# A nanobody against a Clostridium helix-turn-helix protein

A phenylalanine sits in a short loop of the target, between helices that carry a cysteine and a glutamate. The target is a helix-turn-helix domain-containing protein from Clostridium paraputrificum, and the binder is a nanobody. All structures and binding outcomes here come from computation, and none has been measured.

Target sequence: MTQGEKLQKLIEDCFNGDRGECASILGISESTVSRIINGNNKPGRSVIAKIMNYCNENNIDFNKYLSF

Starting nanobody: QVQLVESGGGVVQTGDSLMLSCTVSGHTSGIKVTGWFRQTPRKQREFVAAIVLSNGVTIYGNSVKGRFTVSRDNAKNMVYLRMNSLKPEDTAVYFCAVRATLKHSLKLAEYYEYWGQGTQVTVSS

In silico complex, binder last:
Amino acid sequence: MTQGEKLQKLIEDCFNGDRGECASILGISESTVSRIINGNNKPGRSVIAKIMNYCNENNIDFNKYLSF
Amino acid sequence: QVQLVESGGGVVQTGDSLMLSCTVSGHTSGIKVTGWFRQTPRKQREFVAAIVLSNGVTIYGNSVKGRFTVSRDNAKNMVYLRMNSLKPEDTAVYFCAVRATLKHSLKLAEYYEYWGQGTQVTVSS
């Protein structure tokens, strides 16, 4: 899966498909979410950290949603 | 045990504002989110708004975005729903509810563990 596909999977699994909610809860902009999903941007270190923090706080394996 | 009491409901005119309050008491440690839902006799329960208590992040339902504001006072264990530009379609029983996790969408009622009894809001045309 691409990084964009993994972020879409996170949104489906944890946010019921709601990109806006995902953005708000992770503390990133909706435009950043859209650019990553569409393949226009790769997530930077800050976005990766926010996804990891969300997963850790909720006992989720972040490797399901991030590629290294 | 957690108890929730809503207040501030009533009868108002189209275009008016109201503020609802939710007071949470009992074993409140571990509560992470307070949400507001509303119910009419003809529709399923609808998500209105939620607030993450630790950092103040808010989520709104599409039908109320831009008109309603949720806020918190953690010292008083209170959450507020300010409703502006009220319309007849906002008429409903409004419930506050709480949950202990950020896992899963805050819009999904099934993840809220404790619920208040509700307060009626009626908006006349």
């Amino acid at each position: 899966m691409t990084q964009g596909e993994k972020l879409q999977k996170l949104i489906e699994d944890c946010f019921n498909g709601d990109r806006g909610e995902c953005a708000s809860i992770l503390g990133i902009s909706e435009s950043t979410v859209s650019r990553i999903i569409n393949g226009n941007n790769k997530p930077g270190r800050s976005v990766i950290a926010k996804i990891m923090n969300y997963c850790n706080e909720n006992n989720i394996d972040f490797n399901k949603y991030l590629s290294f | 045990q957690v108890q929730l009491v809503e207040s501030g409901g009533g009868v108002v005119q189209t275009g008016d504002s109201l503020m609802l309050s939710c007071t949470v008491s009992g074993h409140t440690s571990g509560i992470k989110v307070t949400g507001w839902f509303r119910q009419t006799p003809r529709k399923q329960r609808e998500f209105v708004a939620a607030i993450v208590l630790s950092n103040g992040v808010t989520i709104y339902g599409n039908s109320v975005k831009g008109r309603f504001t949720v806020s918190r006072d953690n010292a008083k264990n209170m959450v507020y729903l300010r409703m502006n530009s009220l319309k007849p379609e906002d008429t409903a029983v409004y419930f506050c509810a709480v949950r202990a996790t950020l896992k899963h969408s805050l819009k999904l009622a099934e993840y809220y563990e404790y619920w208040g009894q509700g307060t009626q809001v009626t908006v006349s045309s």

Numbering runs sequentially along each chain, without an antibody scheme. The nanobody's CDR3 loop stretches from the target's Cys14, Phe15 and Glu21 to its Tyr54 and Asn58, while CDR2 rests against the target's Ser24 and Ile25. Each variant edits the working design, the best nanobody so far.

## CDR3 along the site

What happens when CDR3 changes threonine 101 to tyrosine, lysine 103 to valine and lysine 107 to tyrosine? Predicted affinity falls sharply. Thr101 and the Lys103 backbone originally hydrogen-bond to the target's Asn58, and Lys107 forms a salt bridge with its Asp18. Tyrosine cannot supply that charge, but the variant has no reliable pose and no edit can be singled out.

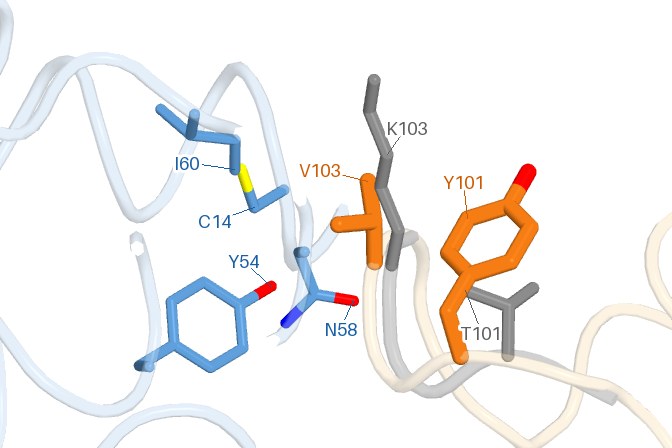
Lysine 103 to valine and threonine 101 to tyrosine near the target's Tyr54, Asn58 and Ile60, with old side chains gray, new ones orange and target residues blue. Throughout, dashed lines are the polar contacts of just the one model drawn; a bond that most other predictions lack is treated as absent in the text.

How does serine 105 to aspartate fare? It is predicted to destabilize the complex greatly, leaving the pose uncertain. Ser105 makes a backbone-to-backbone hydrogen bond with the target's Cys14, lies against Phe15 and hydrogen-bonds to Glu21. Aspartate probably replaces a hydrogen-bond donor with a charge that repels that glutamate.

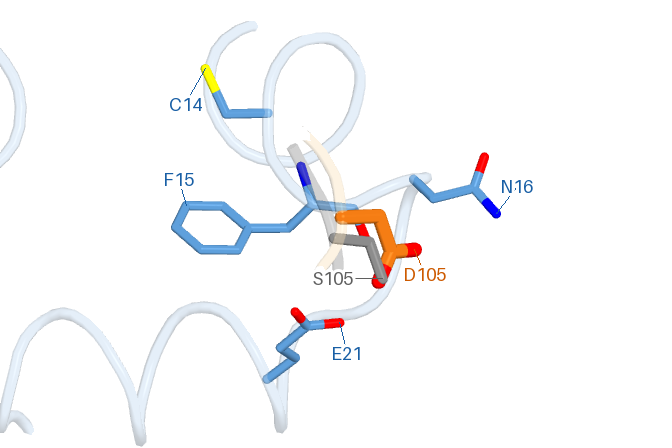
Serine 105 to aspartate, laid onto the earlier pose, beside the target's Cys14, Phe15 and Glu21.

What about serine 105 to asparagine, with leucine 102 to phenylalanine and leucine 106 to isoleucine? Predicted binding is much reduced. The leucines use their backbones to bond with the target's Tyr54 and Glu21, respectively. New side-chain shapes could disturb those bonds, though no dependable structure shows it.

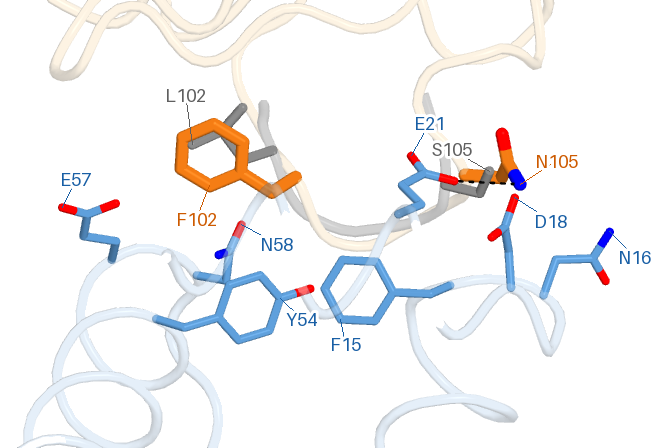
Serine 105 to asparagine and leucine 102 to phenylalanine near the target's Phe15, Glu21 and Tyr54.

Does serine 105 to proline suit this spot? The predicted effect is strongly negative, with no convincing placement. Proline has neither a hydroxyl nor a backbone NH, so it likely cannot reproduce serine's bonding to the target's Cys14 and Glu21.

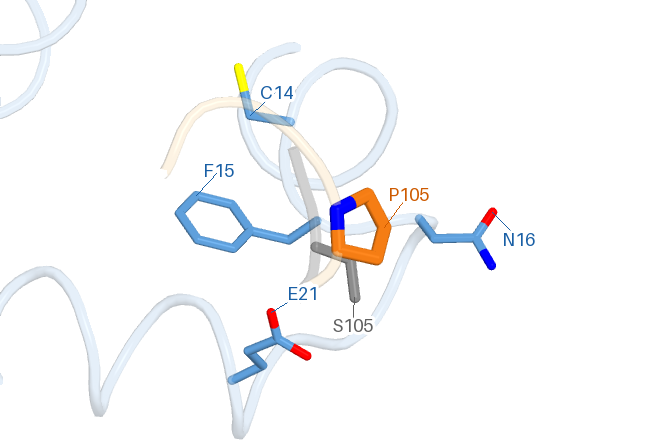
Serine 105 to proline beside the target's Cys14, Phe15 and Glu21.

What does leucine 102 to methionine do alone? Predicted affinity rises, and this becomes the working design. Met102 keeps the backbone bond to the target's Tyr54, adds one to Asn58 and packs against Ile25. The binder's Lys103 also gains a backbone bond to Tyr54, while Thr101 loses its bond to Asn58. A flexible, unbranched side chain plausibly reaches the hydrophobic Ile25 more easily than leucine does.

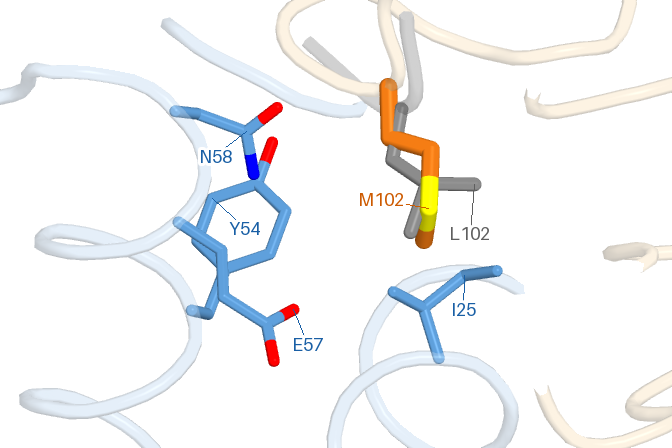
Leucine 102 to methionine among the target's Ile25, Tyr54 and Asn58.

How do threonine 101 to valine, leucine 106 to tyrosine and leucine 108 to valine combine? The variant is far inferior by the score, and its pose is unresolved. Thr101 now only grazes the target's Asn58, but Leu106 touches Ile25 and bonds to Glu21, and Leu108 rests on Asn16. Crowding by the tyrosine is one possible cause.

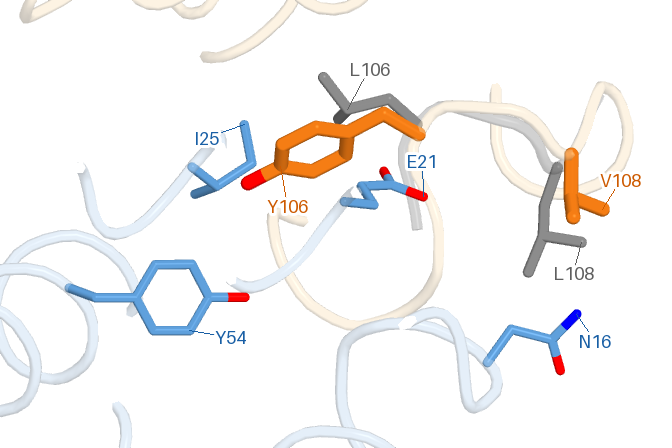
Leucine 106 to tyrosine and leucine 108 to valine near the target's Asn16, Glu21 and Ile25.

With the target's Phe15 so close, how does serine 105 to leucine behave? Predicted affinity drops steeply, and no trustworthy pose emerges. Leucine could in principle pack against an aromatic ring, but it is bulkier than serine and offers Glu21 no hydroxyl. Size and hydrogen bonding seem to matter more here than hydrophobicity.

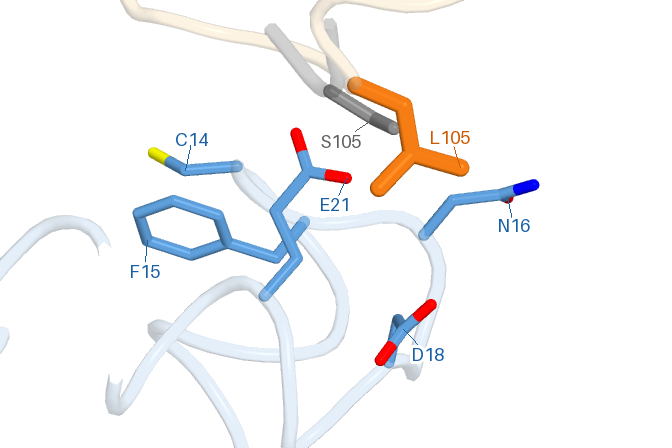
Serine 105 to leucine beside the target's Cys14, Phe15 and Glu21.

## The target's Asn16 loop

What follows from histidine 104 to glycine, lysine 107 to arginine and leucine 108 to aspartate? Together they are predicted to destabilize the complex severely, with no settled pose. His104 only brushes the target's Asp13 and Cys14, and arginine preserves the charge that pairs with Asp18. Glycine may loosen CDR3, or aspartate may sit poorly near this acidic surface.

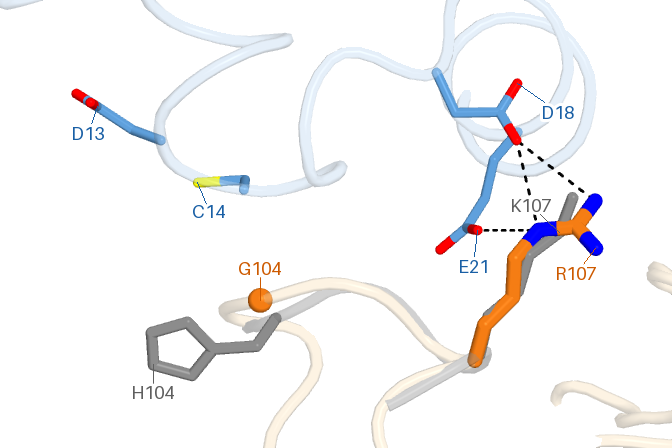
Lysine 107 to arginine and histidine 104 to glycine near the target's Asp13, Cys14 and Asp18.

And leucine 108 to glutamine by itself? Predicted binding is essentially unchanged, so the working design stays. Glutamine rests on the target's Asn16 as leucine does, suggesting that this contact does not need a hydrophobic side chain.

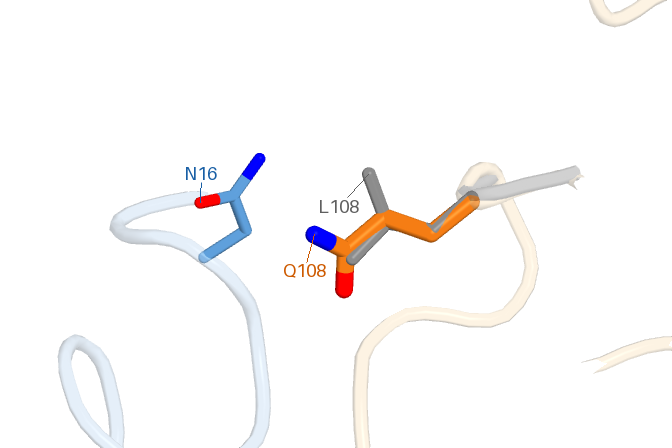
Leucine 108 to glutamine against the target's Asn16.

What if leucine 108 to glutamine comes with alanine 100 to serine and glutamate 113 to tyrosine? The predicted effect is positive, and all three edits carry forward. Gln108 still touches the target's Asn16, while positions 100 and 113 make no steady target contact before or after. Since glutamine alone is neutral, the gain presumably involves one or both of the other edits, but the contacts do not explain it.

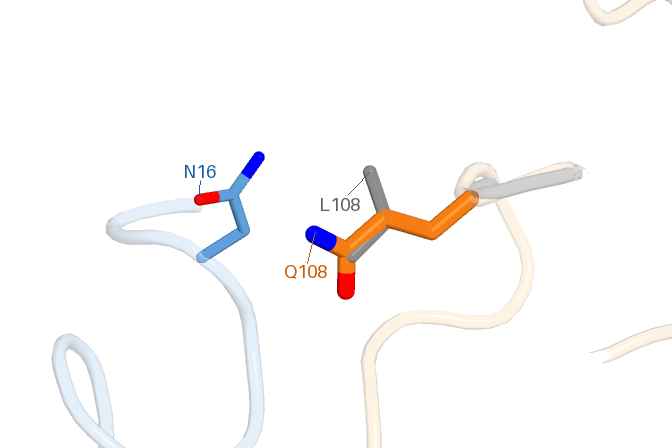
Leucine 108 to glutamine, one of this variant's edits, beside the target's Asn16.

## CDR1, CDR2 and the neighboring CDR3 contacts

In CDR1, what does lysine 32 to arginine bring? Predicted binding is improved, and the working design takes the edit. Lysine scarcely reaches the target's Glu57, whereas arginine hydrogen-bonds to Asn58, although the binder's Met102 gives up its backbone bond to that residue. Arginine's longer reach and broad donor group probably suit the asparagine.

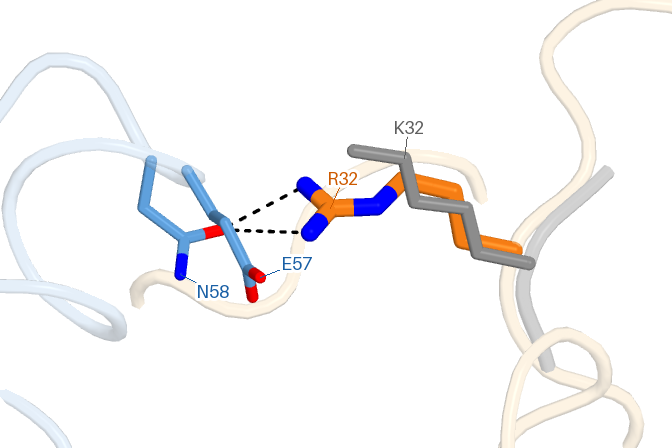
Lysine 32 to arginine near the target's Glu57 and Asn58.

How does valine 57 to glutamine in CDR2 fare with lysine 103 to methionine and serine 105 to asparagine? Predicted affinity falls a long way, and the pose becomes unreliable. Val57 normally lies against the target's Ser24 and Ile25, and Lys103 against its Asn58 and Ile60. Losing Ser105 might suffice, given the single edits there, but the contributions cannot be separated.

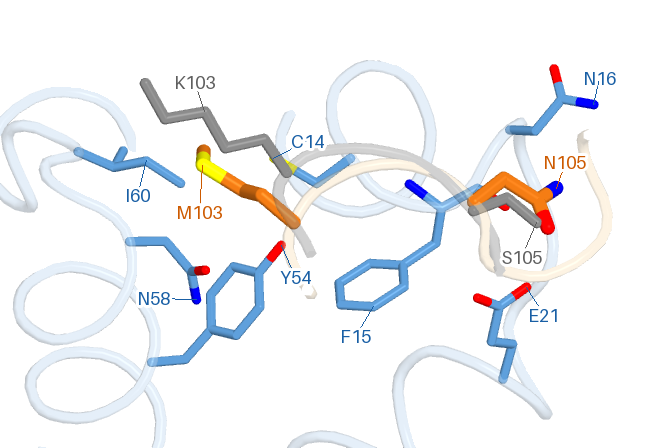
Lysine 103 to methionine and serine 105 to asparagine, laid onto the earlier pose, near the target's Phe15, Glu21, Asn58 and Ile60.

How does serine 105 to proline behave in the updated working design? It is far inferior by the score, though this time a pose is available. Proline touches the target's Cys14, Phe15 and Asn16 but loses serine's bonds to Cys14 and Glu21. The binder gains bonds to the target's Glu57 and Asn58, while Met102 leaves Ile25 and Gln108 leaves Asn16. The new bonds apparently cannot make up for the losses.

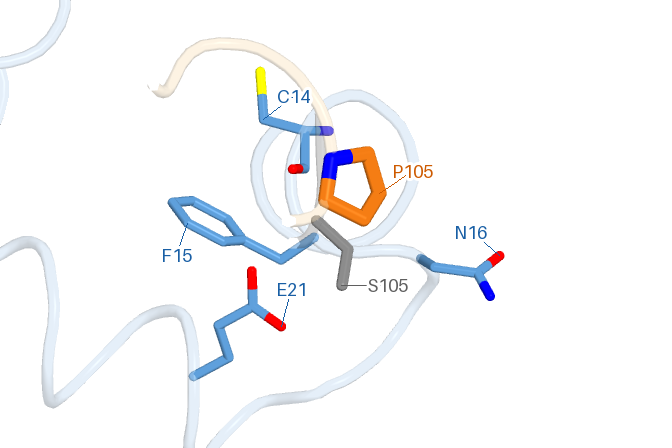
Serine 105 to proline in the updated design, beside the target's Cys14, Phe15, Asn16 and Glu21.

What comes of arginine 32 to valine, threonine 58 to alanine and isoleucine 59 to tyrosine? Predicted binding is greatly reduced, without a credible pose. The binder's Thr58 hardly meets the target's Ser24, but valine cannot replace arginine's bond to Asn58. Tyrosine may also be too large for Ile59's place against the target's Glu21 and Ile25.

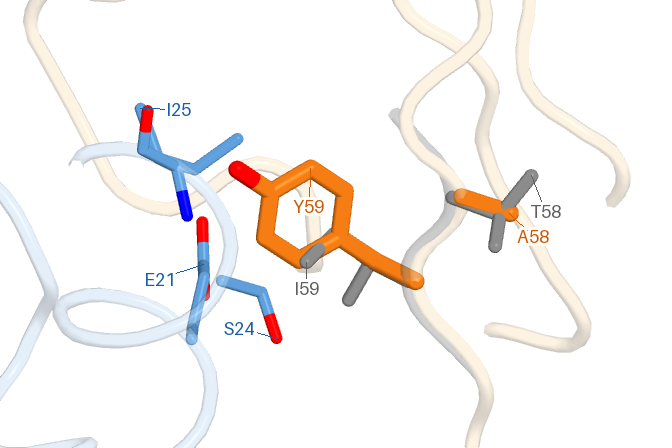
Isoleucine 59 to tyrosine and threonine 58 to alanine, laid onto the earlier pose, near the target's Glu21, Ser24 and Ile25.

What about lysine 103 to tyrosine, serine 105 to phenylalanine and leucine 106 to asparagine? The predicted effect is large and negative, and the placement is uncertain. Rings at 103 and 105 may crowd the stretch that bonds to the target's Cys14 and Glu21, though no edit is isolated.

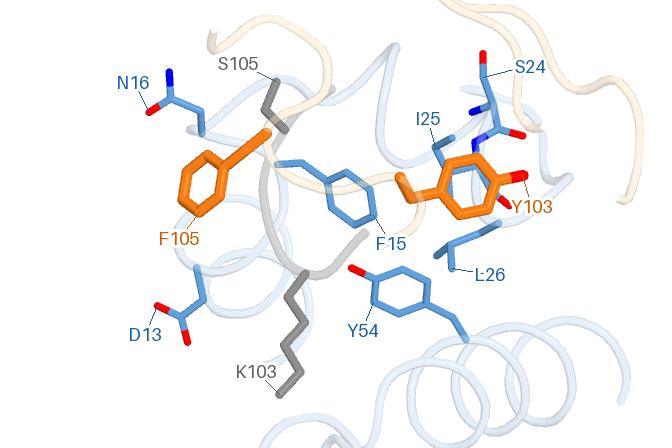
Lysine 103 to tyrosine and serine 105 to phenylalanine, laid onto the earlier pose, with the target's Phe15, Ile25 and Tyr54.

How do lysine 103 to arginine, serine 105 to glutamine and leucine 106 to isoleucine compare? Predicted affinity falls heavily, again with no firm pose. Each edit keeps the general chemistry, and glutamine could still donate a bond to the target's Glu21. Its extra length may be the difficulty, but the other edits could contribute.

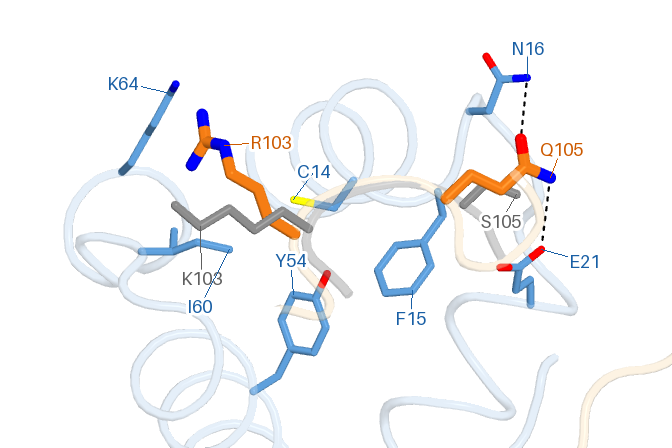
Lysine 103 to arginine and serine 105 to glutamine near the target's Phe15, Glu21, Tyr54 and Ile60.

What does lysine 103 to tryptophan do alone? It is predicted to destabilize the complex markedly. Tryptophan keeps contact with the target's Ile60 and reaches Cys14, but no longer lies against Asn58. Lysine's slender chain seems to fit here better than a broad ring.

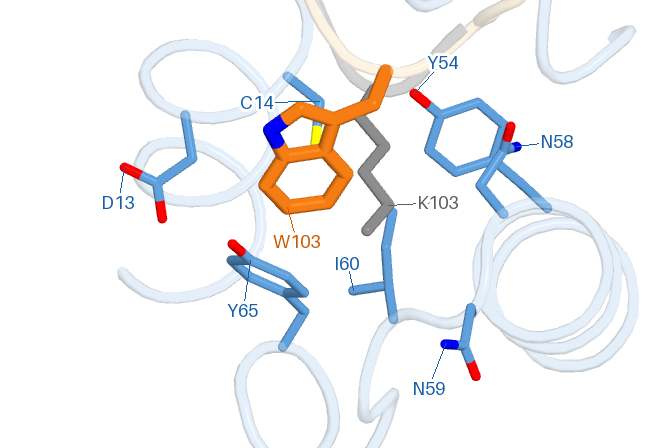
Lysine 103 to tryptophan among the target's Cys14, Asn58 and Ile60.

How does valine 57 to threonine fare? Predicted binding stays about level, and the edit is not kept. Threonine has nearly valine's shape and meets the same target residues, Ser24 and Ile25, so shape may count for more than polarity.

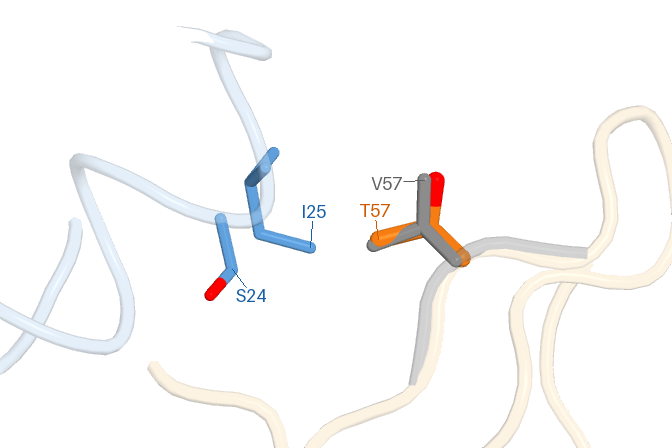
Valine 57 to threonine against the target's Ser24 and Ile25.

## What the target wants

The best design combines lysine 32 to arginine, alanine 100 to serine, leucine 102 to methionine, leucine 108 to glutamine and glutamate 113 to tyrosine. It is far superior to the start by the score, with a confidently modelled interface.

Final nanobody: QVQLVESGGGVVQTGDSLMLSCTVSGHTSGIRVTGWFRQTPRKQREFVAAIVLSNGVTIYGNSVKGRFTVSRDNAKNMVYLRMNSLKPEDTAVYFCAVRSTMKHSLKQAEYYYYWGQGTQVTVSS

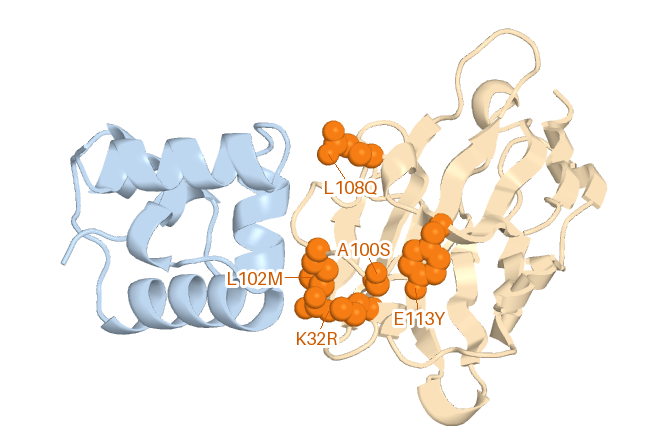
The final complex, with the target pale blue, the binder pale orange and side chains that differ from the start as orange spheres.

The predictions favor a CDR3 whose backbone bonds to the target's Tyr54, Cys14 and Glu21 through binder positions 102, 105 and 106. They favor small, hydroxyl-bearing serine at 105, flexible methionine at 102 against the target's Ile25, and arginine at 32 to reach its Asn58. The best design also retains Lys103 along the target's Asn58 and Ile60, Lys107 opposite Asp18, and Ile59 against Glu21 and Ile25, although the last two are never edited alone.

There is some latitude at binder position 57, for valine or threonine, and at 108, for leucine or glutamine. Ser100 and Tyr113 are favored as part of a group, for reasons unknown. The predictions argue most clearly against a big ring at 103, and against acidic, bulky or proline replacements for Ser105.